# Designing a nanobody against an Oscillibacter ACT domain-containing protein

The target is an ACT domain-containing protein from Oscillibacter sp.

Target sequence: MVQPFNNMRSGRIITFYSLLKDKPGVLSTVLSLFAASGANILTINQSIPTNGCAAVTISAETSDMTVALDEMVERIISEREIIKFEILAG

Starting nanobody, numbered sequentially along the chain: QVQLVESVGGLVQPGDSLRLSCAASGPTSSSTIIAWFRQVPGKEREFVSHILRSGTAHYADSVEGRFTISRDSAKRTVYLQMNTLAPEDTAAYYCAAYRLRRFDPDDPDGYESWGQGTLVTVSS

The two are predicted to dock like this:
Amino acid sequence: MVQPFNNMRSGRIITFYSLLKDKPGVLSTVLSLFAASGANILTINQSIPTNGCAAVTISAETSDMTVALDEMVERIISEREIIKFEILAG
Amino acid sequence: QVQLVESVGGLVQPGDSLRLSCAASGPTSSSTIIAWFRQVPGKEREFVSHILRSGTAHYADSVEGRFTISRDSAKRTVYLQMNTLAPEDTAAYYCAAYRLRRFDPDDPDGYESWGQGTLVTVSS
């Protein structure tokens, strides 16, 4: 009756860590790059800014991305306000 | 993996300029970022500059405005133009490479390959 759909349907969920300068528009730019790459954002968790920086953890469904994962990452880290960016548990 | 070879450094006077190069060979991917670090004996290596495939560059505060990093993709070479050199710039200069999936430019442990280092001496 029930097919084991989890691995076939859910695709690949990847968690990303970033450290951003605490300035207006920085997070929205990062999220826009995820969207433009076809990554479907599932969760966003942002810390309270410390020393002018904020840590942001993003989980996204990546199975239907229109660009390679490394291409998306390079687009993101090209933004001067990104201090660190890492793929967690991929 | 990727191999990195720095150009020969040199002995220069304060106010002089010097250009270093870092030639990359071996398997290279679009995931590789080339950075420059420097190290004064007895101190930790400190970040100097890096350049992304897009051409976007970042600099340490201590060198911004004086140093310029650039890349010639056809030659697989990254350059560091060092202007207005001061005795405080005396150090061993290293180029290093890392993968995009762990972008932390200030962390030397995040780099997978290092050049042999080249000494730049600015006389006092």
């Amino acid at each position: 009756m029930v097919q084991p759909f989890n691995n076939m349907r859910s695709g690949r969920i990847i968690t990303f860590y970033s450290l951003l300068k605490d300035k207006p528009g920085v997070l929205s730019t990062v999220l826009s790059l995820f969207a433009a790459s076809g990554a479907n954002i599932l969760t966003i968790n942002q810390s309270i800014p410390t020393n002018g920086c904020a840590a942001v953890t993003i989980s996204a469904e990546t199975s239907d991305m229109t660009v390679a994962l490394d291409e998306m990452v390079e687009r993101i880290i090209s933004e001067r306000e990104i201090i660190k960016f890492e793929i967690l548990a991929g | 993996q990727v191999q990195l070879v720095e150009s020969v450094g040199g002995l220069v006077q304060p106010g002089d300029s010097l250009r270093l190069s870092c030639a990359a060979s071996g398997p290279t991917s679009s995931s590789t970022i080339i950075a420059w670090f420097r190290q004064v004996p007895g101190k930790e290596r400190e970040f100097v500059s890096h350049i992304l495939r897009s051409g976007t560059a970042h600099y340490a505060d201590s060198v911004e405005g004086r140093f310029t990093i650039s890349r010639d993709s056809a030659k697989r070479t990254v350059y560091l133009q060092m202007n207005t050199l001061a005795p405080e710039d005396t150090a061993a200069y290293y180029c290093a490479a890392y993968r995009l999936r762990r972008f932390d430019p200030d962390d030397p442990d995040g780099y997978e390959s290092w050049g042999q280092g080249t000494l730049v001496t600015v006389s006092s």

Every structure and outcome here is a computed view of the interface, and none is a laboratory measurement.

## Round 1: serine in place of Leu52

The binder's Leu52, in CDR2, rests against Ile77 and Ser78 on a target helix. Serine here is predicted to weaken binding, and the parent sequence stays. The variant has no reliable pose, perhaps because a small polar side chain cannot cover the greasy Ile77.

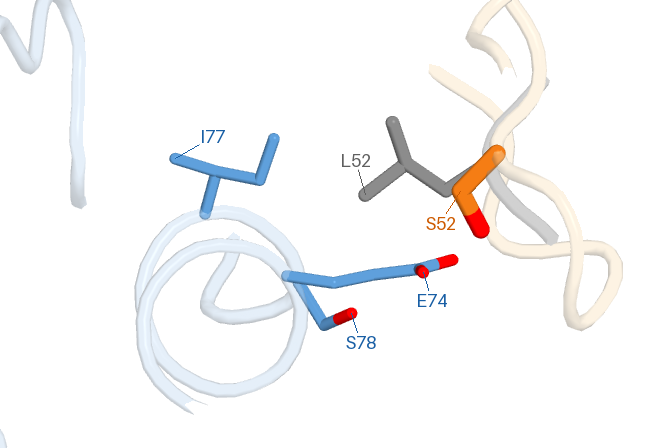
Serine in place of Leu52, overlaid on the parent's pose near target Glu74, Ile77 and Ser78, with the old side chain gray, the new one orange and the target's residues blue. In every panel, a dashed line is a polar contact in that particular model; the text counts only contacts that most of the models share.

## Round 2: lysine in place of Arg102

In CDR3, Arg102 lies against Glu86 on a target strand. The change to lysine is expected to hurt and is dropped. The binder can no longer be placed with confidence. Since the charge is preserved, arginine's broad, flat guanidinium group may be what matters.

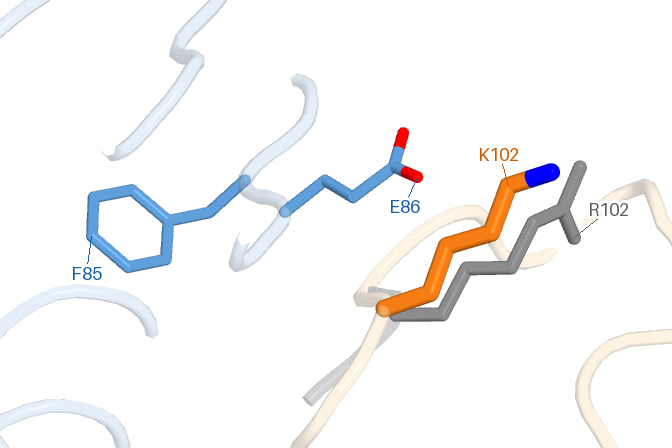
Lysine in place of Arg102, with target Phe85 and Glu86.

## Round 3: serine in place of Thr56

Thr56 of CDR2 leans on the target's Ser78. Serine is predicted to be neutral, so the parent sequence stands. It only grazes Ser78, which suggests that threonine's methyl group contributes little.

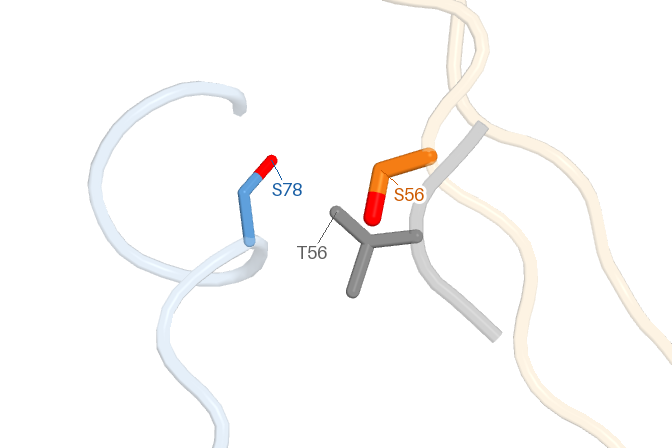
Serine in place of Thr56, beside target Ser78.

## Round 4: asparagine in place of Arg101

Arg101 of CDR3 forms a salt bridge with the target's Asp70, packs against its Ile87 and hydrogen-bonds to that residue backbone to backbone. With asparagine the modelled interface is about as good, and the change is not kept.

Both Ile87 interactions survive. The salt bridge goes, as do the binder's Ser31 hydrogen bond to Asp70 and its Leu100 packing on target Glu74. The positive charge appears dispensable.

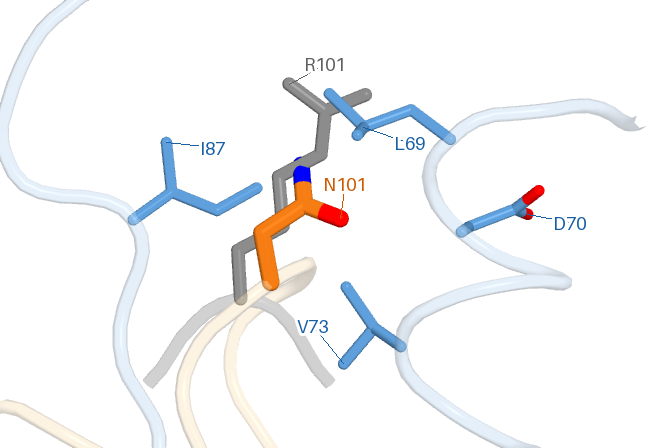
Asparagine in place of Arg101, among target Leu69, Asp70, Val73 and Ile87.

## Round 5: tyrosine in place of Ser54, aspartate in place of Arg101, glutamate in place of Pro105

Ser54 of CDR2 hydrogen-bonds to the target's Ser78, Arg101 engages Asp70 and Ile87, and Pro105 of CDR3 brushes Ile83. Together the changes are predicted to be deleterious and are discarded. No dependable pose emerges. Aspartate could repel Asp70, or tyrosine could crowd the helix, but the effects cannot be separated.

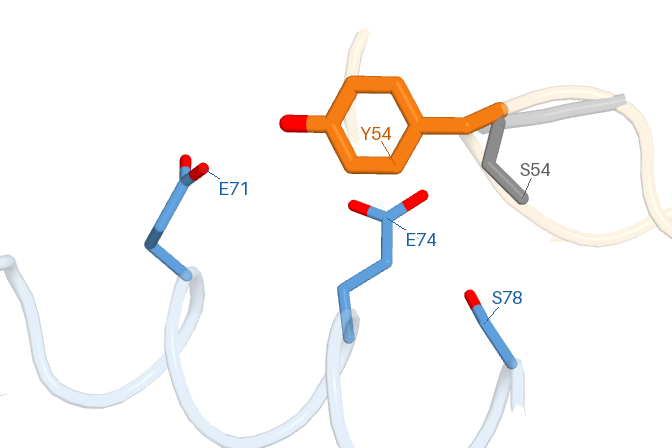
Tyrosine in place of Ser54, overlaid on the parent's pose near target Glu71, Glu74 and Ser78.

## Round 6: serine in place of Arg99

Arg99 sits in CDR3 but makes no lasting contact with the target. Serine is predicted to strengthen binding and enters the parent sequence. It makes no lasting contact either, so the contacts do not explain the gain; an effect on the loop's shape is possible.

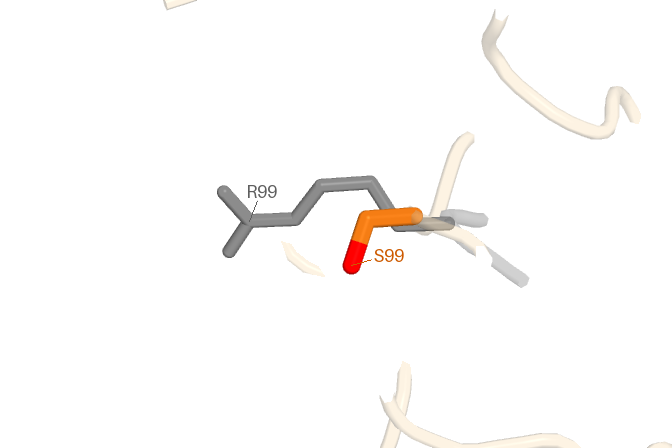
Serine in place of Arg99, with no target residue near enough to draw.

## Round 7: threonine in place of Leu52, lysine in place of Pro105

Leu52 now covers the target's Glu74, Ile77 and Ser78, while Pro105 skims Ile83. The modelled interface deteriorates with this pair, and neither is retained.

Thr52 reaches only Ile77, which the binder's Ile33 also packs against, and Lys105 finds no stable partner. Reduced coverage of the helix would fit round 1, though lysine may share the blame.

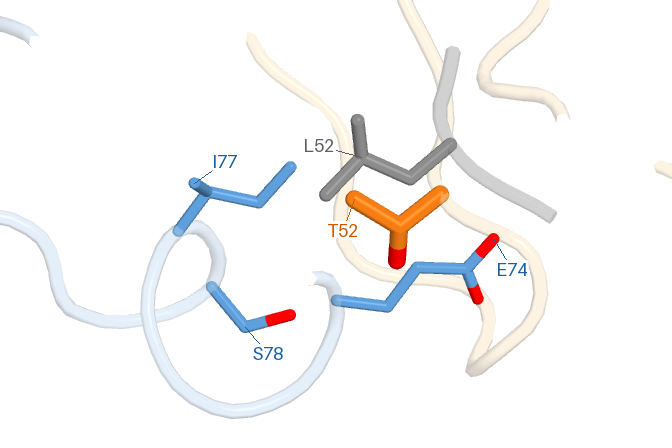
Threonine in place of Leu52, with target Glu74, Ile77 and Ser78.

## Round 8: serine in place of Thr56

In the current parent sequence, Thr56 makes only glancing contact with the target's Ser78. Serine is expected to make no real difference and is not adopted. Its contact is just as faint, consistent with a peripheral position.

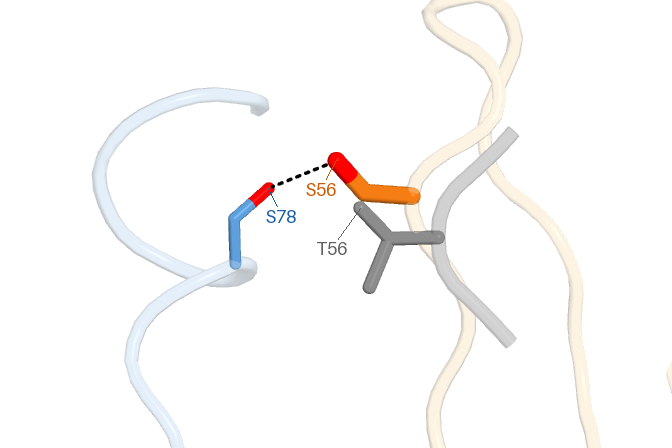
Serine in place of Thr56, next to target Ser78.

## Round 9: asparagine in place of Arg53, serine in place of Thr56, tyrosine in place of Arg101

Arg53 of CDR2 packs against the target's Glu74 and makes a backbone hydrogen bond to it. Thr56 grazes Ser78, and Arg101 packs and hydrogen-bonds at Ile87. The combination is predicted to be beneficial, and all three changes are carried forward.

Asn53 keeps the backbone bond and adds a side-chain bond to Glu74, while Ser56 remains marginal. Tyr101 preserves the backbone pairing with Ile87, packs against Leu69, Asp70, Val73 and Ile87, and hydrogen-bonds to Asp70. Elsewhere in the binder, Ser30 gains a bond to Asp70 and Leu100 packs against Ile77.

An aromatic ring with a polar tip plausibly suits this hydrophobic patch with its acidic rim, but the credit belongs to the set.

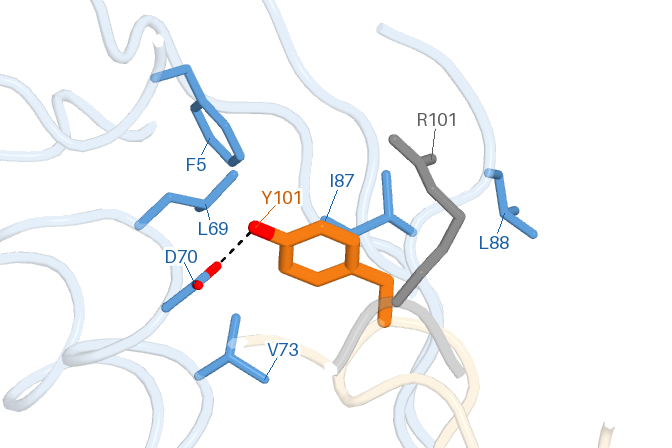
Tyrosine in place of Arg101, among target residues including Leu69, Asp70, Val73 and Ile87.

## Round 10: leucine in place of Ser31, glycine in place of Asn53, glutamine in place of His58

Ser31 of CDR1 lightly touches the target's Asp70, and Asn53 bonds to Glu74. His58 of CDR2 packs against Ser78 and hydrogen-bonds to its backbone. These changes are predicted to weaken binding sharply and are rejected. The pose becomes uncertain, possibly because CDR2's hold on the helix is disturbed at both 53 and 58.

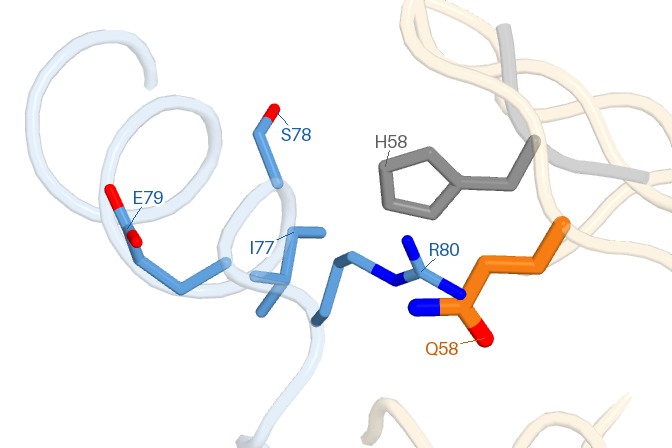
Glutamine in place of His58, near target Ile77, Ser78, Glu79 and Arg80.

## Round 11: isoleucine in place of Leu52, aspartate in place of Asn53, histidine in place of Asp104

Leu52 lies over the target's Glu74 and Ile77, Asn53 bonds to Glu74, and Asp104 of CDR3 packs and forms a salt bridge with Lys84. The modelled interface deteriorates badly, leaving the parent sequence unchanged.

Ile52 loses Ile77, Asp53 has no persistent contact, and the binder's Ser30 lets go of Asp70. His104 still packs against Lys84 but trades the salt bridge for a hydrogen bond to Glu86. Repulsion between Asp53 and Glu74 is a likely contributor, though it is not tested alone.

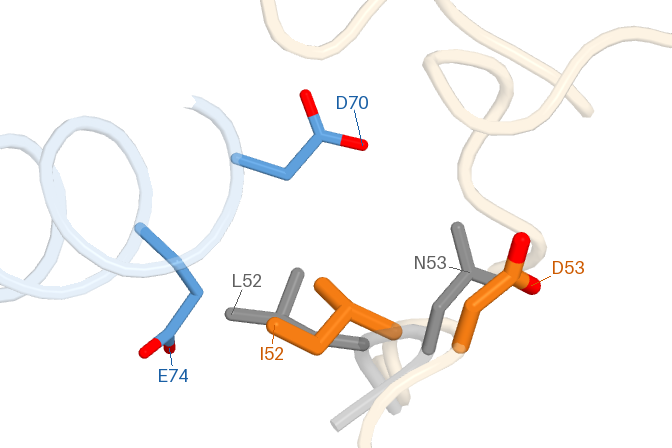
Isoleucine in place of Leu52 and aspartate in place of Asn53, with the old binder overlaid on the new pose near target Asp70 and Glu74.

## Round 12: serine in place of Asn53

Asn53 holds the target's Glu74 through backbone and side-chain hydrogen bonds. Shortening it to serine is expected to hurt, so asparagine stays. Serine makes the same kinds of bonds, and the binder's Arg102 even gains a salt bridge to Glu86, so the contacts leave the loss unexplained.

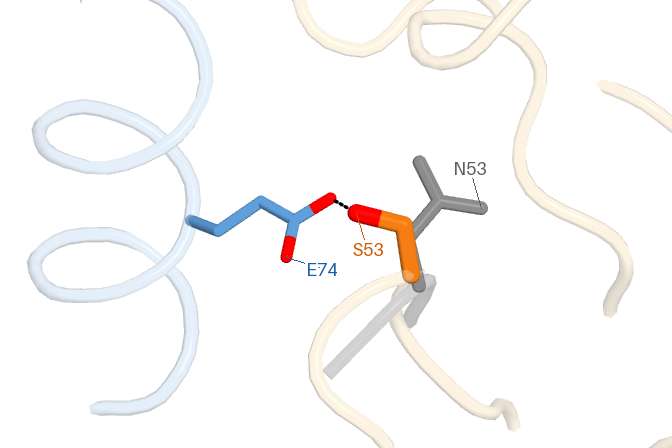
Serine in place of Asn53, beside target Glu74.

## Round 13: asparagine in place of Ser54, aspartate in place of Ser56, glycine in place of Leu100

Ser54 makes a backbone hydrogen bond to the target's Glu74, and Ser56 skims Ser78. Leu100 of CDR3 nestles against Asp70, Val73, Glu74 and Ile77. The set is predicted to be strongly deleterious and is abandoned. No convincing pose remains. Glycine would strip away leucine's packing and loosen the loop, although the other changes may contribute.

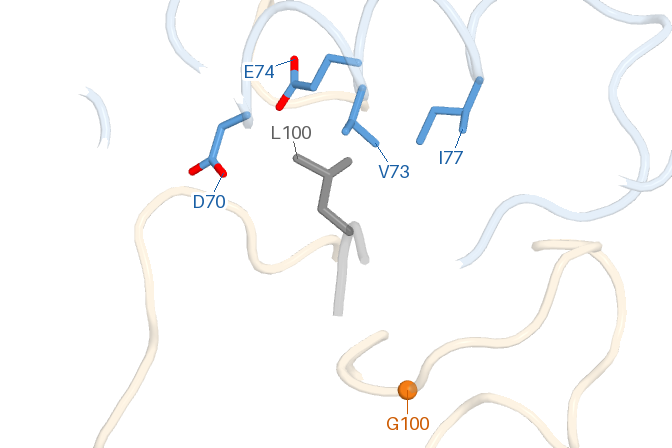
Glycine in place of Leu100, overlaid on the parent's pose near target Asp70, Val73, Glu74 and Ile77.

## Round 14: aspartate in place of Tyr98

Tyr98 of CDR3 only just reaches the target's Ile77. Aspartate is expected to hurt a great deal and is not kept.

Asp98 has no steady target contact. The binder also loses Asn53's side-chain bond to Glu74 and the salt bridge from its framework Asp61 to target Arg80. These wider losses suggest that the ring helps position the binding surface.

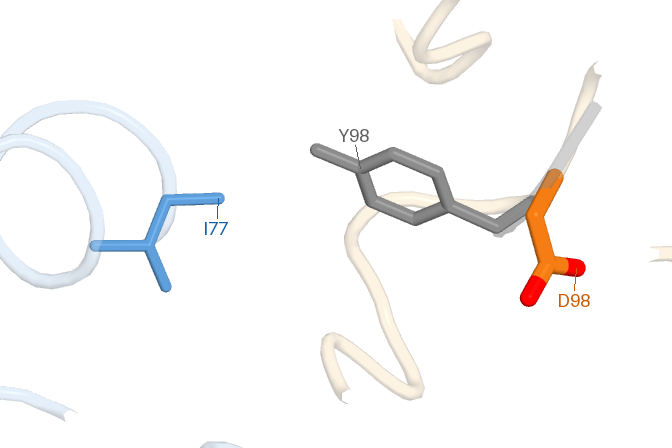
Aspartate in place of Tyr98, near target Ile77.

## Round 15: leucine in place of Ser31, lysine in place of Pro105

Ser31 brushes the target's Asp70, and Pro105 its Ile83. This pair is expected to help, and both join the parent sequence.

Leu31 remains at the fringe of Asp70, while Lys105 pairs backbone to backbone with Ile83. The binder gives up Ser30's bond to Asp70, Asn53's side-chain bond to Glu74 and Leu100's packing on Ile77. Replacing proline frees a backbone NH and relaxes the loop, which might favor strand pairing. However, neither change is isolated, and each has appeared in a losing combination, so context probably matters.

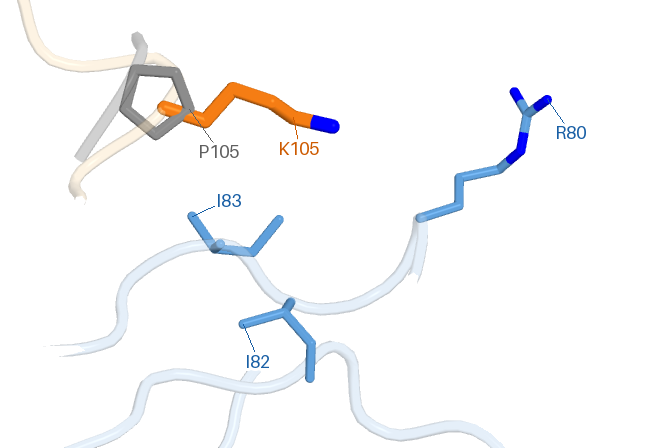
Lysine in place of Pro105, with target Arg80, Ile82 and Ile83.

## Round 16: phenylalanine in place of Leu100

Leu100 sits against the target's Asp70, Val73 and Glu74. Phenylalanine is predicted to weaken binding greatly, and leucine stays. The variant cannot be positioned reliably, which suggests that the larger, rigid ring does not fit against the helix.

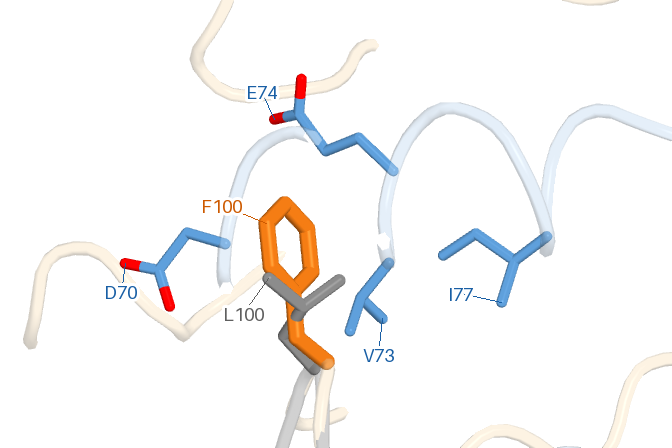
Phenylalanine in place of Leu100, with target Asp70, Val73, Glu74 and Ile77.

## Round 17: phenylalanine in place of Asp104

Asp104 packs against the target's Lys84 and pairs with its charge. With phenylalanine the modelled interface improves, and the change is kept.

The ring lies across Lys84 and Glu86, probably exploiting the nonpolar stems of their side chains. The binder's Asp107 takes over the salt bridge to Lys84 and packs against it, while Arg102 forms a salt bridge with Glu86. Lys105 loses its backbone bond to Ile83, so that bond seems inessential.

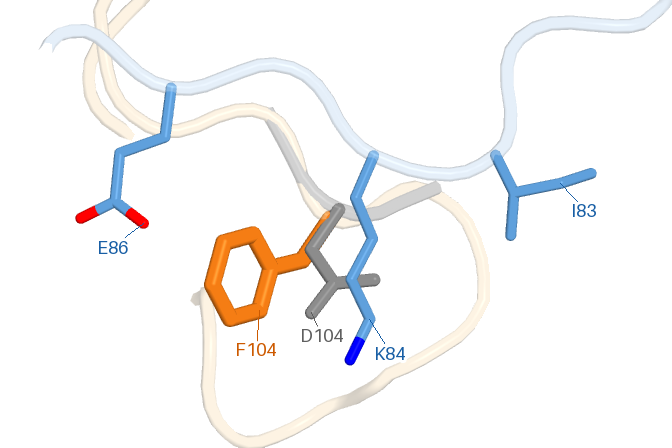
Phenylalanine in place of Asp104, with target Ile83, Lys84 and Glu86.

## The final design

The round 17 design is the best overall, with a confidently modelled interface and far stronger predicted binding than the start. It carries Leu31, Asn53, Ser56, Ser99, Tyr101, Phe104 and Lys105.

Final sequence: QVQLVESVGGLVQPGDSLRLSCAASGPTSSLTIIAWFRQVPGKEREFVSHILNSGSAHYADSVEGRFTISRDSAKRTVYLQMNTLAPEDTAAYYCAAYSLYRFFKDDPDGYESWGQGTLVTVSS

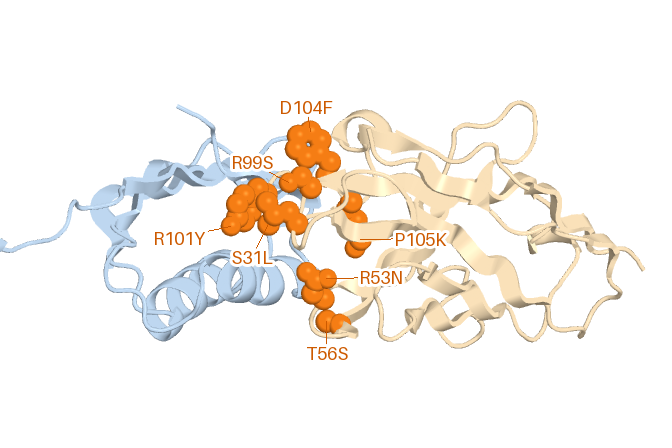
The final complex, with the target pale blue, the binder pale orange and side chains that differ from the start as orange spheres.

## What this target wants from a binder

The predictions favor a binder that grips both the helical face from Leu69 to Ser78 and the strand from Lys84 to Ile87. Against the helix, they favor leucines at binder positions 52 and 100, with neutral polar residues, Asn53 and Ser54, bonding to target Glu74. The binder's His58 meets Ser78, and its framework Asp61 and Glu64 pair with the target's loop residue Arg80.

Along the strand, binder positions 101 and 103 make backbone bonds to Ile87 and Phe85. The favored side chains are aromatic: Tyr101 toward Leu69 and Val73, Phe103 toward Ile77, Ile82 and Phe85, and Phe104 across Lys84 and Glu86. The binder's Arg102 and Asp107 complement the charges of Glu86 and Lys84. Tyr98 and Ser99 are preferred despite little direct contact, while position 56 accepts serine or threonine.

The predictions argue against serine at binder position 52 or 53, aspartate at 98, phenylalanine at 100 and lysine at 102. Less certainly, because these were tried only in combinations, they disfavor glycine at 53 or 100 and acidic side chains facing the target's Asp70 and Glu74.